The starting design is a 125-residue nanobody that sits against a mostly helical surface of its target, a DUF1871 family protein from Macrococcus. All three of its binding loops, the CDRs, take part. Every structure and binding effect described here is computed, and none is measured.

Target sequence: MNAAFNIELYKLLADWNPMDFEDKTMADQEIYDCMDIIHQKKEREETIHDIQSVYQYAFDKAPAYDEVARILNQVEQLNQTCEI

Starting nanobody: EVQLVESGGGLVQPGGSLRLSCAASGFDFRISPLSWVRQAPGKGLEWVATIHPIRGKTYYVDSVKGRFTISRDNAKKSLYLQMNSLRAEDTAVYYCARVIKRRTALGDTPVIAHRGQGTLVTVSS

Co-folded model of the target and the binder:
Amino acid sequence: MNAAFNIELYKLLADWNPMDFEDKTMADQEIYDCMDIIHQKKEREETIHDIQSVYQYAFDKAPAYDEVARILNQVEQLNQTCEI
Amino acid sequence: EVQLVESGGGLVQPGGSLRLSCAASGFDFRISPLSWVRQAPGKGLEWVATIHPIRGKTYYVDSVKGRFTISRDNAKKSLYLQMNSLRAEDTAVYYCARVIKRRTALGDTPVIAHRGQGTLVTVSS
Repeated sequence: MNAAFNIELYKLLADWNPMDFEDKTMADQEIYDCMDIIHQKKEREETIHDIQSVYQYAFDKAPAYDEVARILNQVEQLNQTCEI
Repeated sequence: EVQLVESGGGLVQPGGSLRLSCAASGFDFRISPLSWVRQAPGKGLEWVATIHPIRGKTYYVDSVKGRFTISRDNAKKSLYLQMNSLRAEDTAVYYCARVIKRRTALGDTPVIAHRGQGTLVTVSS
């Protein structure tokens, strides 16, 4: 969609690093999956559960609901400043 | 403790239908991908169907496409398999399974993290 937004979205999700990997590229596939989920613009609760599901399947561990909610607030702020 | 309990198996004639159920507990059902796998007599495990919580995406082995439907009910923490137009080759013990990703150098593959004890489906004249 918006190239500038996607660059910043990737950086935001990589910096988030909810699995706390030393090598952040360990979760690149999951980050791209989360970006796809965010681009679908579904309801907030569904989006949170879908993001949790990405990590649950990949690592048998998921970030907490509230942690994902906080990240989505930051994504919303990013969208407002990068909208083209 | 993760528990998966299958039910609904039985004896049915070819062309008949059965609905399998799986009651789940001990994990966050809403965010977990689930599968049905089966084991025919004298054979290994065969993947049958998967339902992902993301977008409700479903996947089927070719031999059951158009005949079997996987579904889930998050409120009841239950997984289902509707089996129609049953054939003798569908005879197997059917297992409900929680699946996770195994990442390897050759790619990602699903693996069974937990499964139940199974329910027997016999399709015979």

Residues are numbered sequentially along each chain, not by an antibody scheme. In CDR1, Ile31 nestles among the target's His49, Gln52, Ser53 and Gln56, while Pro33 rests on target Tyr57. In CDR2, Ile54 lies against the target's Asp50, Ser53 and Val54, and the binder's Arg55 hydrogen-bonds to target Gln40. CDR3 supplies the salt bridges: Arg98 pairs with target Asp60, and both Lys101 and Arg103 pair with target Glu30.

## Design 1: R103L

Can leucine stand in for Arg103 in CDR3?

Result: R103L is predicted to bind more weakly than the starting design, which remains the current lead. Arginine pairs with target Glu30 and hydrogen-bonds to the backbone of target Met26. Leucine's hydrocarbon side chain can do neither, and the variant has no reliable placement on the target.

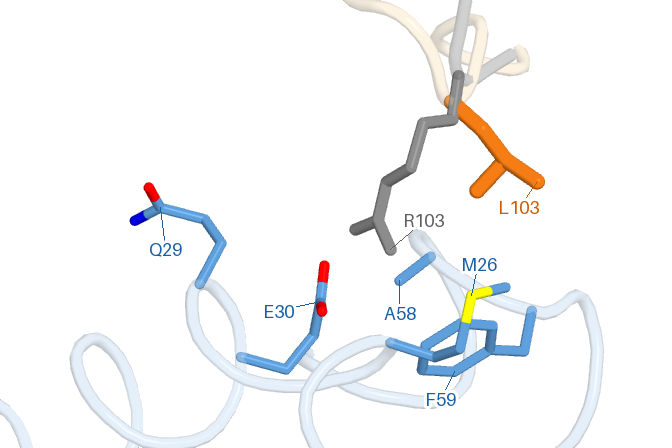
R103L overlaid on the lead's pose, with the old side chain gray, the new one orange, and target residues including Met26, Glu30 and Phe59 blue. The close-ups each come from a single predicted structure, whose polar contacts are dashed; the text counts only contacts that most of the models share.

## Design 2: P110W

What happens when Pro110 in CDR3 becomes tryptophan?

Result: Predicted binding is weaker with P110W. Proline only grazes target Tyr57, and the variant's position is too uncertain to assign new contacts. The loop may need proline's rigidity, or may lack room for so large a ring.

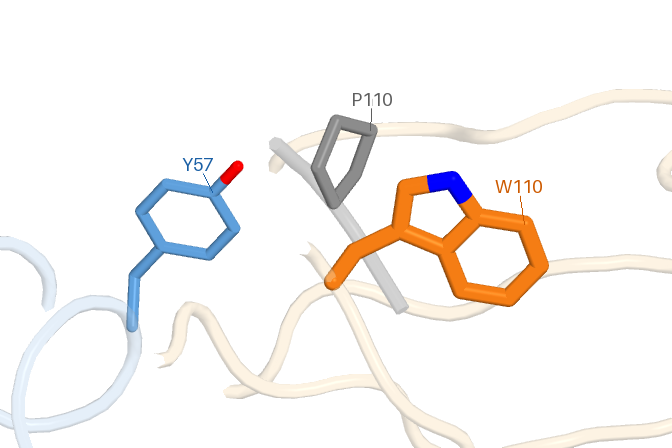
P110W beside target Tyr57.

## Design 3: I54K

How does a lysine fare in place of Ile54 in CDR2?

Result: I54K is predicted to bind about as tightly as the current lead and is not kept. Lysine still touches target Asp50 but trades the target's Ser53 and Val54 for Ile37. The binder's Ile31 also loses its backbone hydrogen bond to target Ser53. Gains and losses may roughly cancel.

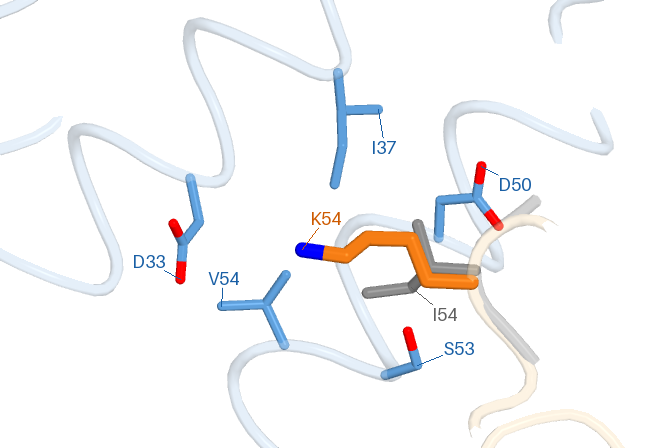
I54K with target Ile37, Asp50, Ser53 and Val54.

## Design 4: R103Y

Does an aromatic side chain suit binder position 103?

Result: With R103Y, the nanobody is predicted to bind more weakly. No clear binding arrangement emerges. Tyrosine can donate a hydrogen bond, but it lacks the positive charge that arginine offers target Glu30, a likely reason for the drop.

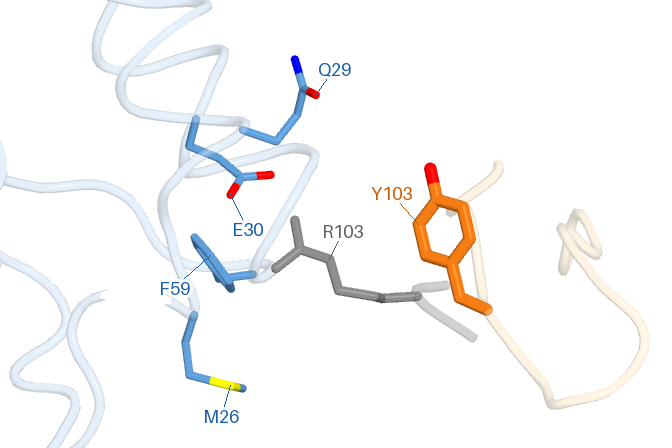
R103Y overlaid on the lead's pose, near target Met26, Glu30 and Phe59.

## Design 5: V99Y

What if Val99 in CDR3 grows into a tyrosine?

Result: V99Y is predicted to bind more weakly. Valine makes only glancing contact with target Tyr57, and the variant cannot be placed with confidence, so the contacts explain little. The extra bulk might disturb the loop between the binder's Arg98 and Lys101.

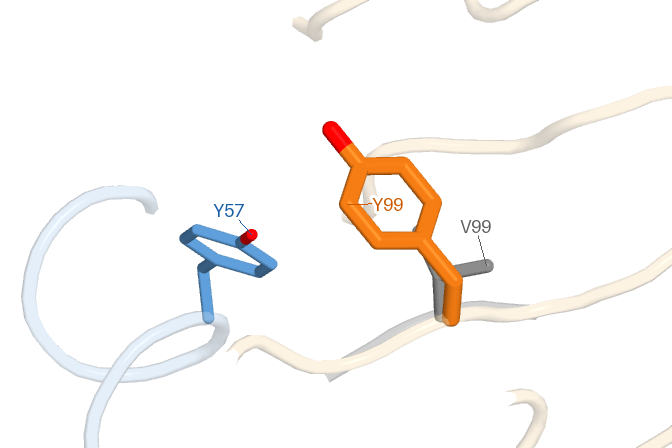
V99Y overlaid on the lead's pose, beside target Tyr57.

## Design 6: K101N

Can a neutral asparagine take over from Lys101 in CDR3?

Result: The prediction for K101N is weaker binding. Lysine forms a salt bridge with target Glu30, lies along the target's Tyr57 and Ala58, and shares a backbone hydrogen bond with that tyrosine. The variant's binding geometry is unresolved, but asparagine probably lacks both the reach and the charge for this role.

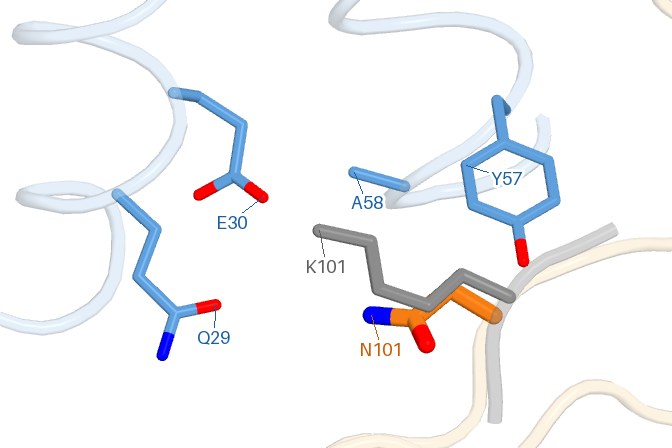
K101N with target Glu30, Tyr57 and Ala58.

## Design 7: K101R

What about arginine, which keeps the positive charge at binder position 101?

Result: K101R, too, is predicted to bind more weakly. It yields no dependable model of the complex, so charge alone appears insufficient. Arginine's broad tip may fit poorly where slender lysine runs past the target's Tyr57 and Ala58 to Glu30.

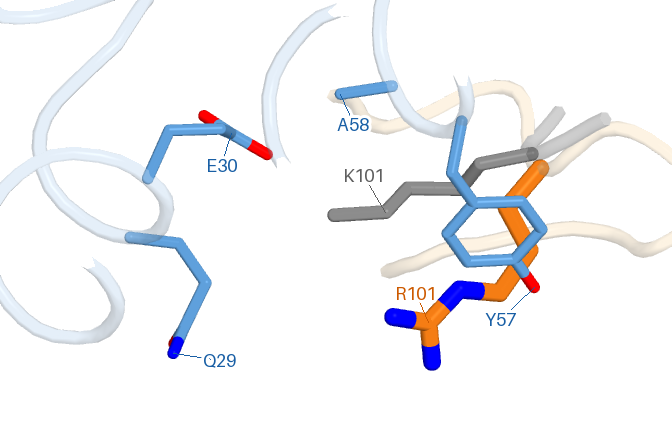
K101R overlaid on the lead's pose, near target Glu30, Tyr57 and Ala58.

## Design 8: R103N

How does a small polar residue do at binder position 103?

Result: R103N weakens predicted binding. Where this variant sits is unclear. Leucine, tyrosine and asparagine differ widely yet all fall short, which suggests that the site depends on arginine's charge and reach toward target Glu30 and the target Met26 backbone.

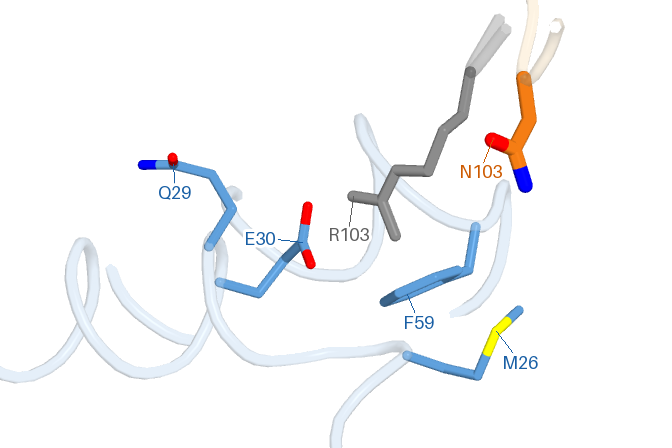
R103N overlaid on the lead's pose, near target Met26, Glu30 and Phe59.

## Design 9: I31E

What does glutamate do in place of Ile31 in CDR1?

Result: The I31E variant is predicted to bind more weakly. Isoleucine fits against the target's His49, Gln52, Ser53 and Gln56, whereas the glutamate variant finds no convincing fit. Pressing a charge against this helix probably costs favorable interactions with water, and the target's acidic surface may repel it.

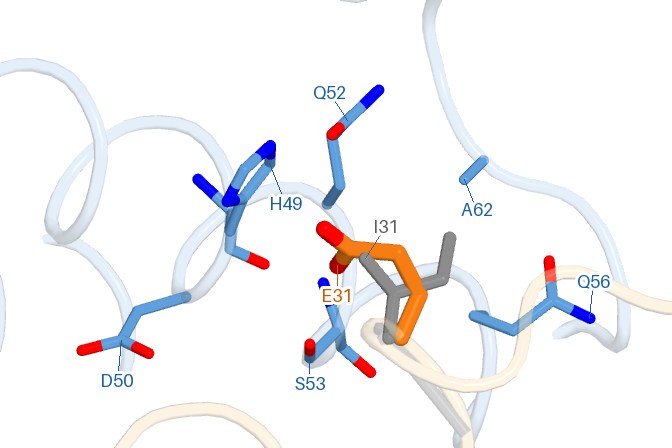
I31E overlaid on the lead's pose, among target His49, Gln52, Ser53 and Gln56.

## Design 10: S32N

What happens when the neighboring Ser32 in CDR1 becomes asparagine?

Result: S32N is predicted to bind more tightly and becomes the current lead. Serine scarcely reaches target Gln56, while asparagine settles against it. The somewhat longer side chain seems to close a gap while staying polar, as suits a glutamine partner.

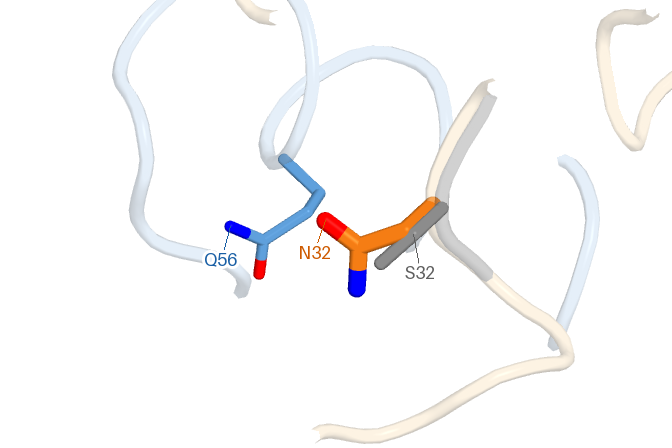
S32N beside target Gln56.

## Design 11: I100V

Does trimming Ile100 in CDR3 to valine matter?

Result: I100V leaves predicted binding about the same, and the lead keeps its isoleucine. Both branched side chains rest against target Asp60, so isoleucine's extra carbon appears to contribute little.

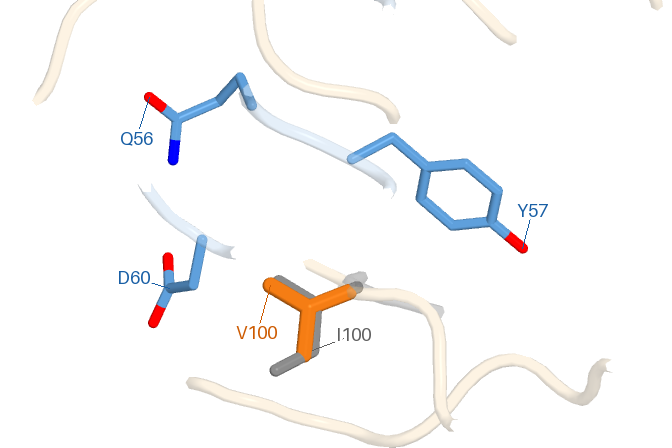
I100V with target Gln56, Tyr57 and Asp60.

## Design 12: R98H

Can histidine replace Arg98 in CDR3?

Result: R98H is predicted to bind far more weakly than the current lead. Arginine makes a salt bridge with target Asp60, and the histidine variant has no well-defined position on the target. Histidine is shorter and mostly uncharged at neutral pH, so it is unlikely to sustain that pairing.

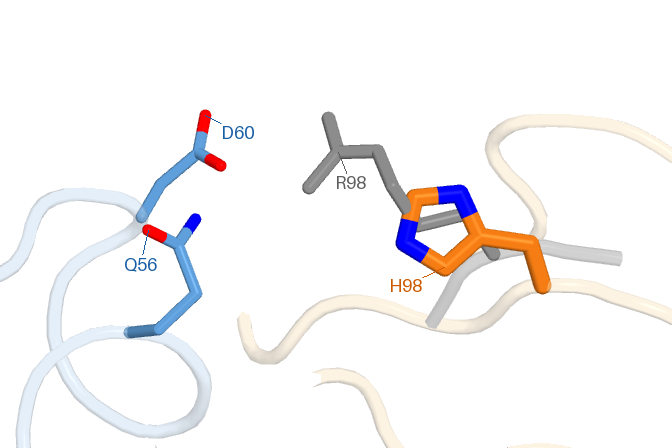
R98H with target Gln56 and Asp60.

## Design 13: R55N

What follows from swapping Arg55 in CDR2 for asparagine?

Result: Predicted binding is tighter, and R55N joins S32N in the current lead. In the previous lead, arginine leans on target Gln40 but brings its positive charge close to target Lys42. Asparagine hydrogen-bonds to that lysine instead, plausibly turning a repulsion into an attraction. The gain comes even though the binder's His52 loses its contact with target Tyr57.

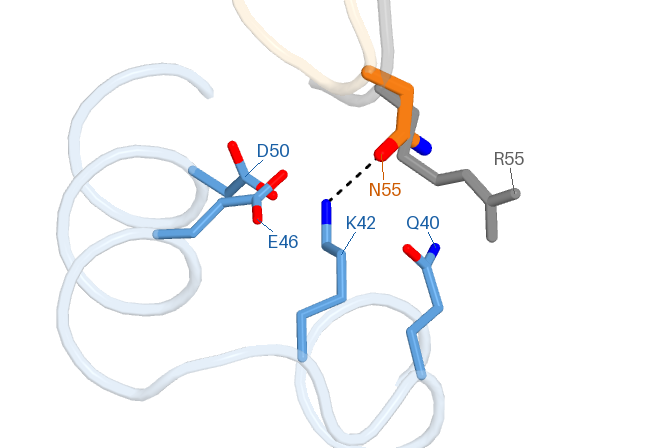
R55N with target Gln40, Lys42, Glu46 and Asp50.

## Design 14: I100V with Asn55

Does valine at binder position 100 behave differently now that CDR2 has changed?

Result: This design is predicted to bind about as tightly as the current lead, so I100V is not carried forward. Valine again preserves the contact that isoleucine makes with target Asp60.

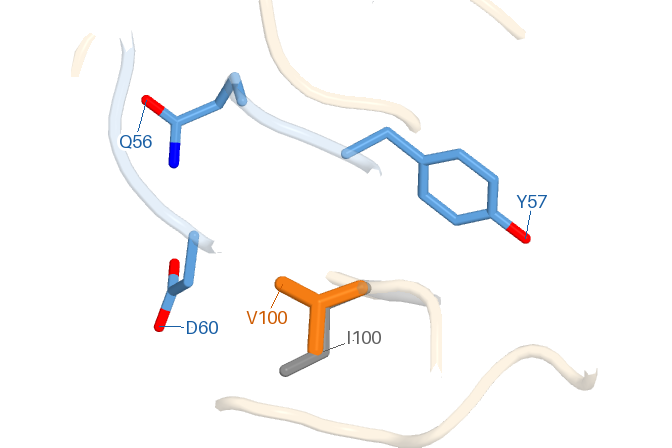
I100V near target Gln56, Tyr57 and Asp60.

## Design 15: I31M

Can methionine, another hydrophobic residue, fill the place of the binder's Ile31?

Result: I31M is predicted to bind far more weakly. Isoleucine sits against the target helix from His49 to Gln56, with its backbone hydrogen-bonded to target Ser53. The methionine variant gives no trustworthy picture of the interface. Since glutamate also fares poorly, the site may need isoleucine's compact, branched shape, which neither flexible replacement has.

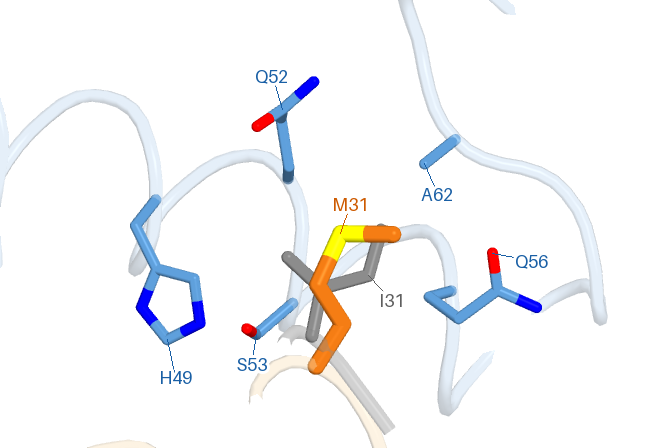
I31M among target His49, Gln52, Ser53 and Gln56.

## Design 16: H52F

What if His52 in CDR2 becomes phenylalanine?

Result: With H52F, the nanobody is predicted to bind far more tightly, making this the current lead. Histidine has no consistent target contact in the previous lead, whereas phenylalanine presses against target Tyr57. The binder's Ile54 also picks up a contact with target Ile37. A larger, nonpolar ring is probably a better partner for the tyrosine and may help seat the whole loop.

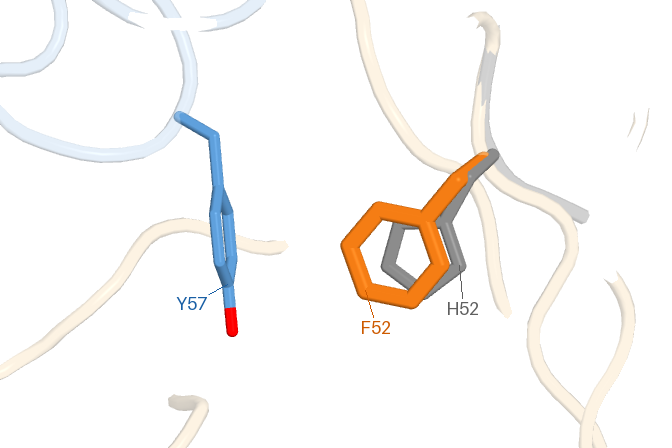
H52F beside target Tyr57.

## Design 17: I100V with Phe52

With Phe52 in the binder, what does valine at position 100 do?

Result: Predicted binding is essentially unchanged by I100V, and the current lead stands. Valine keeps the contact with target Asp60. The binder's Pro110 now rests against target Tyr57 as well, without evident benefit.

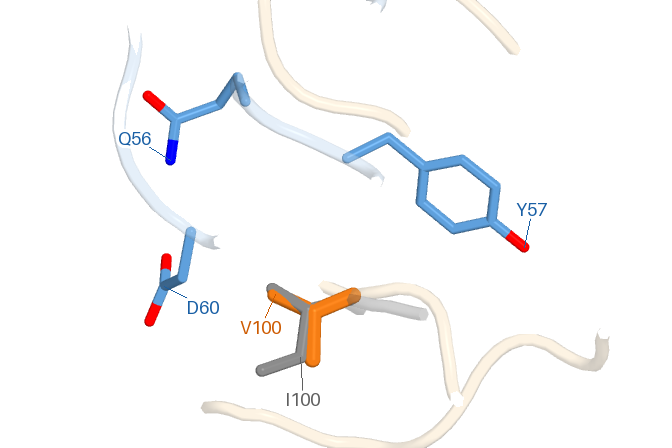
I100V alongside target Gln56, Tyr57 and Asp60.

## Design 18: I100Y

How does binder position 100 respond to the much larger tyrosine?

Result: I100Y is predicted to bind more weakly and is set aside. Tyrosine touches target Asp60 just as isoleucine does, so the contacts do not explain the difference. A small, branched side chain may support the loop's shape better.

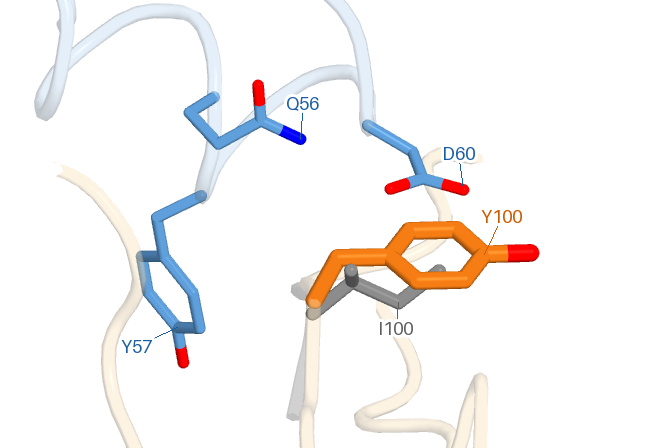
I100Y with target Gln56, Tyr57 and Asp60.

## The best design

The best design overall is Design 16, which carries S32N, H52F and R55N. It is predicted to bind far more tightly than the starting nanobody, and its interface is modelled with confidence.

Its sequence: EVQLVESGGGLVQPGGSLRLSCAASGFDFRINPLSWVRQAPGKGLEWVATIFPINGKTYYVDSVKGRFTISRDNAKKSLYLQMNSLRAEDTAVYYCARVIKRRTALGDTPVIAHRGQGTLVTVSS

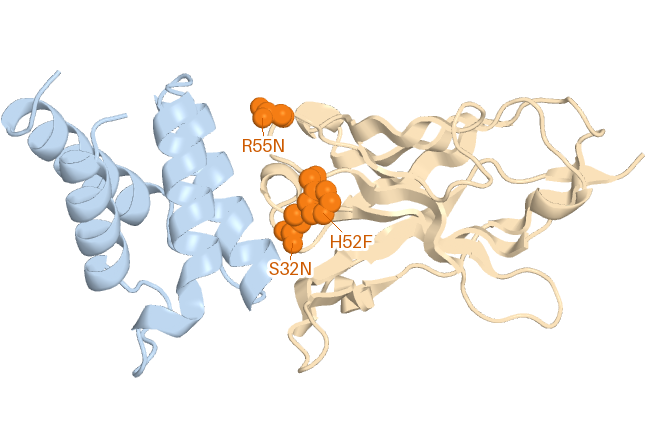
The whole final complex, with the target pale blue, the binder pale orange, and the side chains that differ from the start as orange spheres.

## What this target wants from a binder

The predictions favor positive charges in CDR3, placed against the target's acidic residues: Arg98 for target Asp60, and Lys101 and Arg103 for target Glu30. Every replacement tried at these positions weakens predicted binding, even lysine to arginine. Positive charge is not favored everywhere, though. At binder position 55, close to target Lys42, a neutral hydrogen-bonding asparagine does better than arginine.

Along the target's helices, the predictions favor a close fit of shape. That means branched isoleucine at binder position 31, asparagine at 32 to reach target Gln56, and phenylalanine at 52, which joins the binder's Pro33 and Lys101 around target Tyr57. In the best design, the binder's Arg30 also pairs with target Glu45, though no substitution tests its importance.

There is some freedom at binder position 54, where lysine matches isoleucine in the starting design, and at 100, where valine serves as well as isoleucine. The predictions argue against glutamate or methionine at binder position 31, and against the large aromatic side chains tried at 99, 100 and 110 in CDR3.